# Side-chain swaps in a minibinder against a DUF7574 protein

The target was a DUF7574 domain-containing protein from unclassified Caudoviricetes, possibly a single domain of it.

Target sequence: MALVTKFNYETMTNEAVPGTEDFIAVHDFYGGGYDWSSFHAYYSPSARRFFWYTDSGCSCYGPMESVDSIGDFEVGSREDLIRAWNAWAVVTRDYDVTLDEKISGALEIRRFKEAA

Starting binder: MSLAEKKFEIIQRAAYRVINSSHDEGIEEYFGSEEALDEFMELLIKRYKKFKKDPSEENLEDFFDELLDFVEKKMKDEKVKESLKNLIKELKKQ

Computed backbone of the complex, before any changes:
């Protein structure tokens, strides 16, 4: 089952976002309340690269609704992803992501095991 | 927010800044190894969870003692070690 999907109103089905079919979850963070912030990170075994997407919004829509293809993601190495998470965490308000969550997220990315 | 809670926040934020700086300046320079960085991060997560359950002066002092021991024995960069040690000593005086 694909991790990144978008509802297709012509077929009335959820379909994988093109290019993301082999994504493995690395770190999936959602924080806040009425106003929310999120950070979504994946690994593609075929590309041997990490992909991530950040989002924010209010209760009127959910994370990643604007994602149409793999081209909408940032891409890079594990080190690039760690830097991206840390940079995002620094600028994201403490209400949405606590210090414990910032540290735990970085450690989760550092410990992700690249399989196949 | 109690005085113990304020002190806890101060040292946790300082430690997080050290973690972030190590990624920019060099993990080996700050900690000597990536394993030591991971141990530091695990210590912070452990003590955050413990202090959240019981934000007592006793838990704060135990955290300070464990952190001082780690800084002295496991960190490499002398400026970073001195900065953290001095902050902890200052907070203990208050």

All structures and outcomes here were computed rather than measured, with each design judged at its predicted interface.

## Trial 1: His23→Glu + Asp24→Glu + Leu37→Asp

These swaps gave a far poorer predicted binder than the starting design, which remained the template. Binder His23 had rested against target Ile82 and made a backbone hydrogen bond with Arg83, which Asp24 grazed, while Leu37 lay against target Arg110. The variant could not be placed reliably. Two added charges may have disrupted packing, despite the nearby arginines.

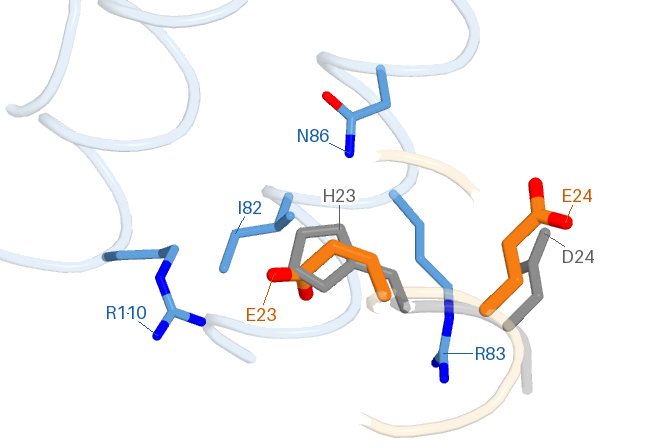
His23→Glu and Asp24→Glu overlaid on the earlier pose near target Ile82, Arg83 and Arg110, with old side chains gray, new ones orange and target residues blue. Here and below, any dashes link polar atoms that lie close in one sampled model; a bond that most other predictions lack is treated as absent in the text.

## Trial 2: Arg13→Tyr + Tyr16→Phe + Ile27→Val

This set was expected to hurt badly, and its binding geometry was uncertain. In the template, Arg13 formed a salt bridge with target Asp94, Tyr16 covered target Leu99, Lys102 and Ile103, and Ile27 brushed target Arg110. Phenylalanine kept the ring and valine was only slightly smaller, making the lost charge a plausible, unisolated cause.

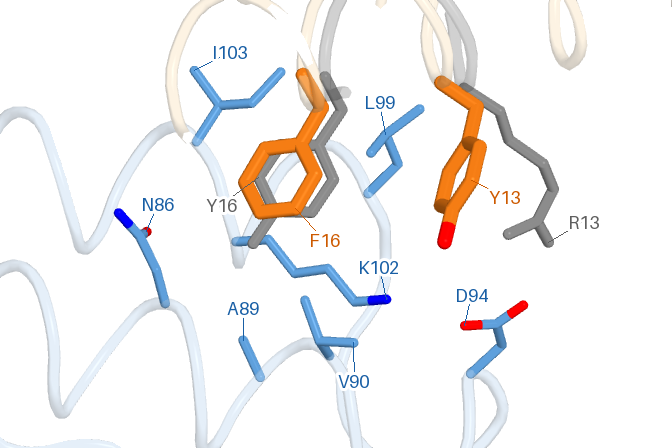
Tyr16→Phe and Arg13→Tyr beside target Asp94, Leu99, Lys102 and Ile103.

## Trial 3: Met41→Gln + Glu42→Asp + Leu44→Ala

The result was a much poorer predicted binder, with no dependable pose. Met41 had spanned target Ile103, Ala106, Leu107 and Arg110, Leu44 also met Ile103, and Glu42 paired with target Arg111. A polar amide and two shorter side chains probably weakened both hydrophobic packing and charge pairing.

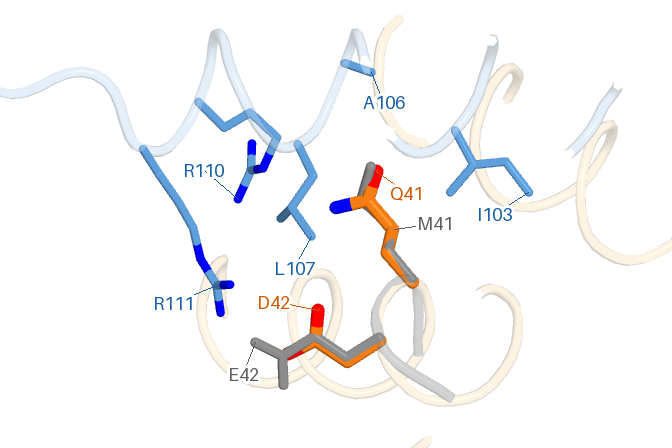
Met41→Gln and Glu42→Asp overlaid on the earlier pose near target Ile103, Leu107, Arg110 and Arg111.

## Trial 4: Arg13→Met + Tyr16→Glu + Glu34→Gly

These swaps were expected to hurt severely. They removed the charges behind two salt bridges, Arg13 to target Asp94 and Glu34 to target Arg110, and put an acid where a ring had covered target Leu99 and Ile103. Glycine could also have loosened the binder's third helix. No convincing complex emerged.

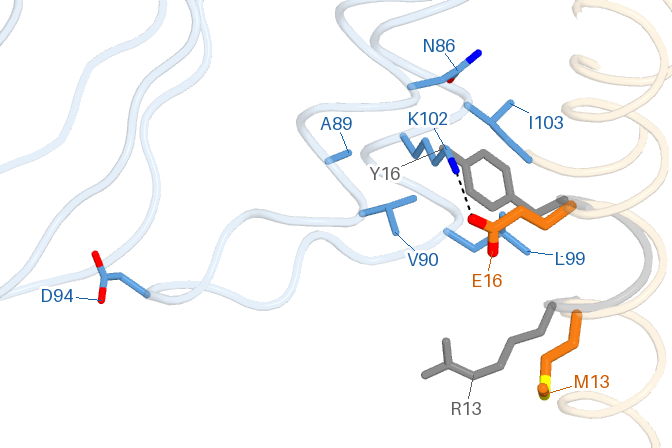
Tyr16→Glu and Arg13→Met beside target Asp94, Leu99 and Ile103.

## Trial 5: Gln12→Ile + Ile19→Val + Met41→Gln

Again the variant was a far poorer predicted binder, without a settled position. Gln12 had only skimmed target Leu99 and Ile103, whereas Ile19 and Met41 both pressed against Ile103. Shortening one and making the other polar may have left that hydrophobic side chain poorly covered.

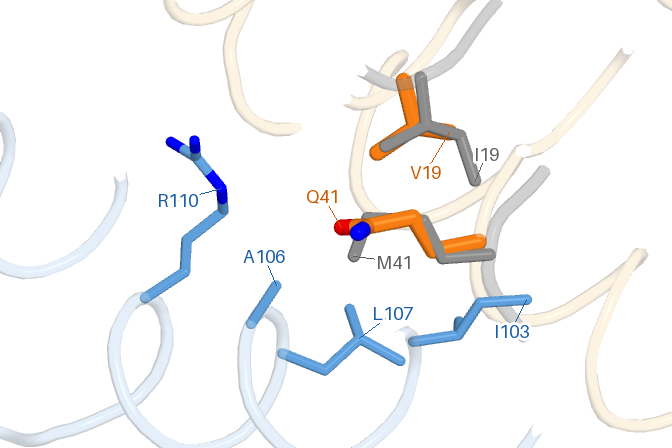
Met41→Gln and Ile19→Val beside target Ile103, Ala106 and Leu107.

## Trial 6: Leu37→Asp + Glu42→Tyr + Ile45→Lys

A large loss in predicted binding followed, and the pose was unresolved. Leu37 had leaned on target Arg110, Glu42 had paired with target Arg111, and Ile45 had sat against target Ile103 and Ser104. Charging two nonpolar contacts while removing a salt bridge offered several possible explanations.

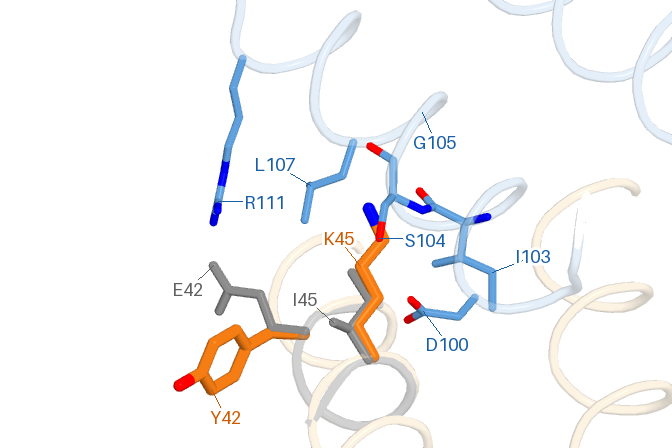
Ile45→Lys and Glu42→Tyr overlaid on the earlier pose near target Ile103, Ser104 and Arg111.

## Trial 7: Leu44→Val + Ile45→Phe + Tyr48→Arg

This combination was expected to hurt greatly and could not be docked with confidence. Leu44 and Ile45 had shared target Ile103, and Tyr48 had rested on target Asp100. Valine and phenylalanine kept the surface nonpolar but reshaped it, perhaps spoiling the fit. Any attraction between arginine and Asp100 did not rescue the design.

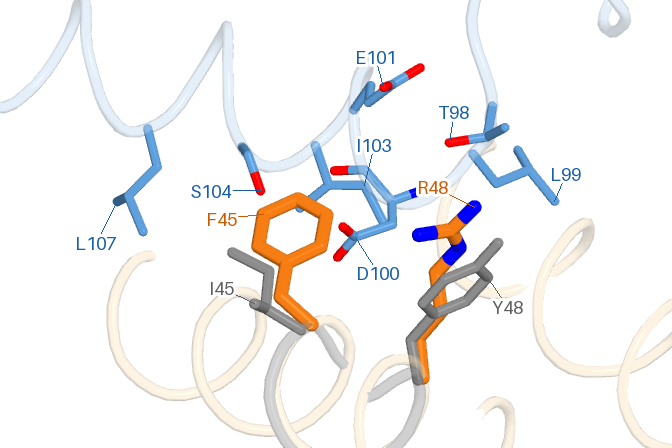
Ile45→Phe and Tyr48→Arg overlaid on the earlier pose near target Asp100, Ile103 and Ser104.

## Trial 8: Arg13→Met + Tyr16→Leu + His23→Leu

The variant was a much poorer predicted binder, its placement unclear. The binder's first helix lost the charge facing target Asp94, the ring over target Leu99 and Ile103, and the histidine beside target Ile82. Hydrophobicity alone apparently could not replace those shapes and polar groups.

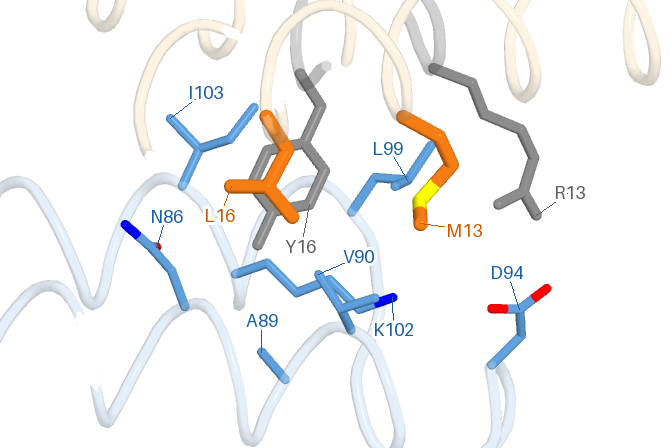
Tyr16→Leu and Arg13→Met beside target Asp94, Leu99, Lys102 and Ile103.

## Trial 9: Arg13→Lys + Tyr16→Val + Ile27→Ala

These swaps were also expected to hurt heavily, leaving no trustworthy pose. Lysine preserved the charge that had paired with target Asp94, though with less reach, and Ile27 had been peripheral. Valine was probably too small to cover target Leu99, Lys102 and Ile103. The starting design was still the template.

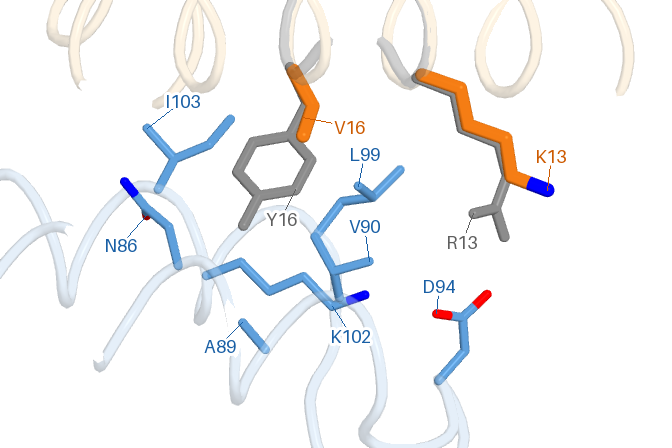
Tyr16→Val and Arg13→Lys overlaid on the earlier pose near target Asp94, Leu99 and Ile103.

## Trial 10: Asn20→Val

This single swap made a far better predicted binder, which became the template. Valine lay against target Asn86 just as asparagine had, and binder His23 gained a hydrogen bond to target Arg110. A compact nonpolar side chain probably cost less to bury than an amide, and may have helped the first helix settle.

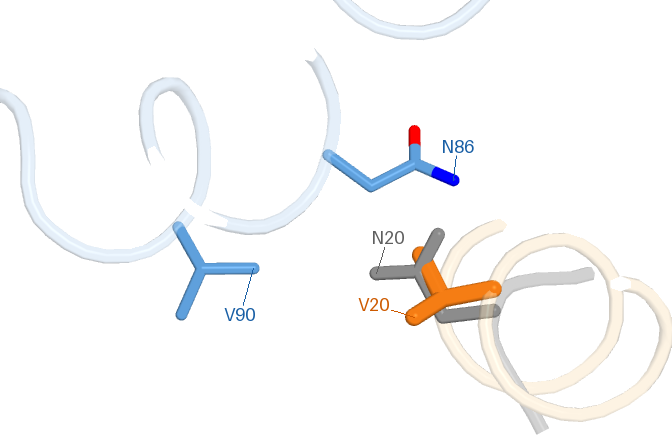
Asn20→Val beside target Asn86 and Val90.

## Trial 11: Ala36→Asn

Predicted binding was essentially unchanged, so the template stayed. Neither side chain at this position in the binder's third helix touched the target consistently, which likely explained the indifference.

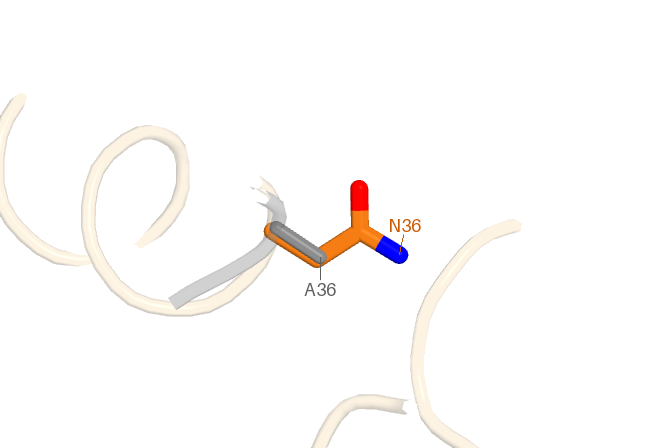
Ala36→Asn, with no target residue close enough to draw.

## Trial 12: Glu34→Gln

The swap was expected to hurt and was dropped. Glutamine kept the backbone hydrogen bond with target Arg110, but a neutral hydrogen bond replaced the salt bridge. Binder Asp24 also lost a salt bridge to target Arg83. Since the side chains were nearly the same size, charge seemed to be what mattered.

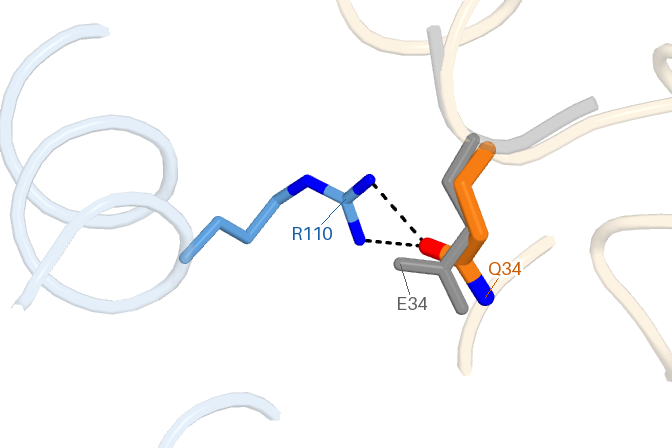
Glu34→Gln beside target Arg110.

## Trial 13: Tyr16→Phe + Asp38→Glu + Tyr48→Asn

Together these gave a better predicted binder, and all were carried forward. Phe16 retained the contacts with target Leu99, Lys102 and Ile103, and Asn48 still met target Asp100. Glu38 kept aspartate's contact with target Leu107 and salt bridge to Arg110, adding packing against Arg110 and a second bridge to Arg111.

That longer reach may have outweighed the loss of Glu34's backbone hydrogen bond, Leu37's packing on target Arg110 and Glu42's packing on target Arg111, although no swap was isolated. Phe16's presence here suggested that the other swaps had driven the loss in trial 2.

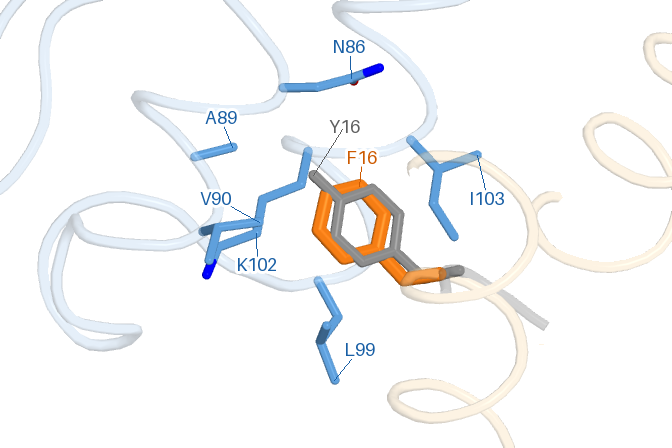
Tyr16→Phe beside target Leu99, Lys102 and Ile103.

## Trial 14: Lys79→Glu

Reversing this charge was expected neither to help nor to hurt, and the template was kept. Binder position 79, in the fifth helix, made no lasting target contact with either residue.

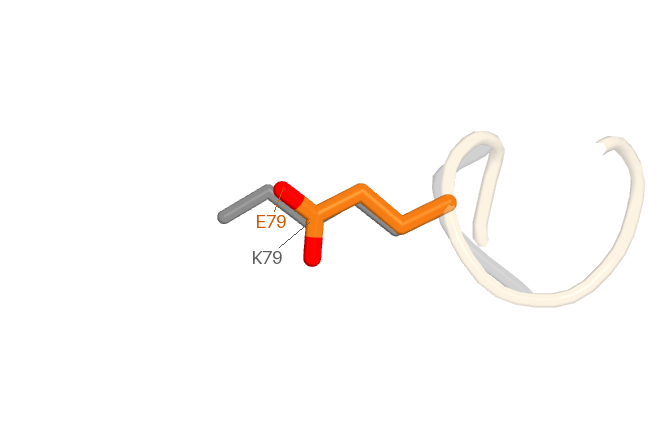
Lys79→Glu, with no target residue within drawing range.

## Trial 15: Gln12→Val + Asp24→Asn + Asn48→Tyr

This set was expected to help, and the variant became the template. Val12 sat against target Leu99, which glutamine had merely grazed. The restored Tyr48 reached Leu99 as well as target Asp100, while Asn24, like aspartate, only brushed target Arg83. Fuller burial of Leu99 from two helices plausibly explained the shared gain.

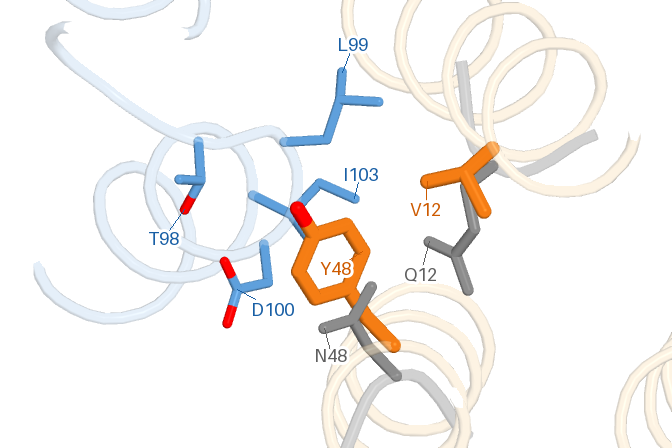
Asn48→Tyr and Gln12→Val beside target Leu99, Asp100 and Ile103.

## Trial 16: Glu9→Arg + Phe16→Tyr + Glu38→Gln

The variant was a poorer predicted binder and was set aside. Arg9 removed a like-charge encounter with target Asp94 but scarcely touched it. Tyr16 kept most of the ring's contacts, losing the one Phe16 by then made with target Ala89. Gln38 still lay against target Leu107 and Arg110 but forfeited both salt bridges, perhaps the main cost.

Elsewhere, binder Glu34 came near target Glu79, another acid. Met41 lost contact with target Arg110 and Tyr48 with target Leu99, while Glu42 regained packing on target Arg111.

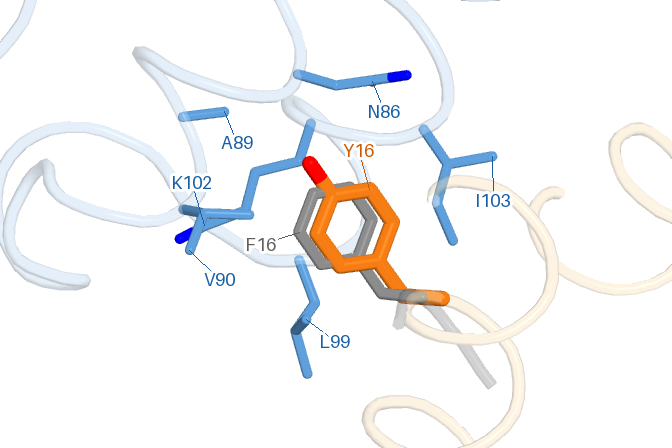
Phe16→Tyr beside target Ala89, Val90, Leu99 and Ile103.

## The final design

The best design came from trial 15, carrying Gln12→Val + Tyr16→Phe + Asn20→Val + Asp24→Asn + Asp38→Glu. It was a far better predicted binder than the start, with a confidently modelled interface.

Final binder: MSLAEKKFEIIVRAAFRVIVSSHNEGIEEYFGSEEALEEFMELLIKRYKKFKKDPSEENLEDFFDELLDFVEKKMKDEKVKESLKNLIKELKKQ

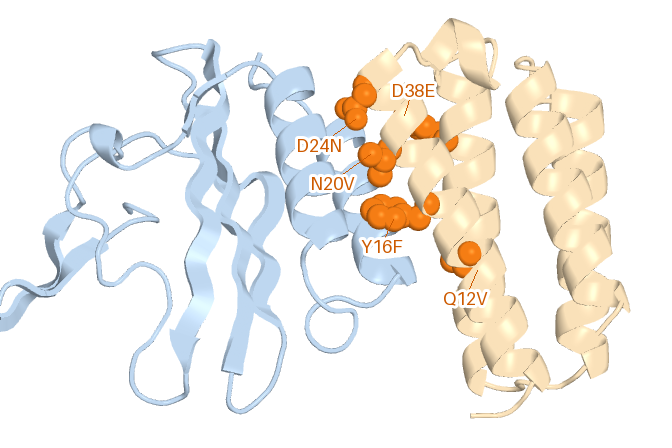
The final complex, with the target pale blue, the binder pale orange and side chains differing from the start as orange spheres.

## What this target wants from a binder

The predictions favored close hydrophobic cover of target Leu99, Ile103 and Leu107 by the binder's first and third helices. Val12, Phe16 and Tyr48 surrounded Leu99, while Phe16, Ile19, Met41, Leu44 and Ile45 enclosed Ile103, with Met41 extending to Leu107. A small nonpolar residue at binder position 20, against target Asn86 and Val90, gave the clearest single gain.

Around that core, they favored complementary charges: binder Glu34, Glu38 and Glu42 facing target Arg110 and Arg111, and binder Arg13 facing target Asp94. Binder His23 added hydrogen bonds to target Arg83 and Arg110.

The changes to avoid were neutralizing those acids, losing the ring at binder position 16, and shrinking the core residues or making them polar. Of these, only neutralizing Glu34 was tested alone, so the other warnings rested on combined swaps.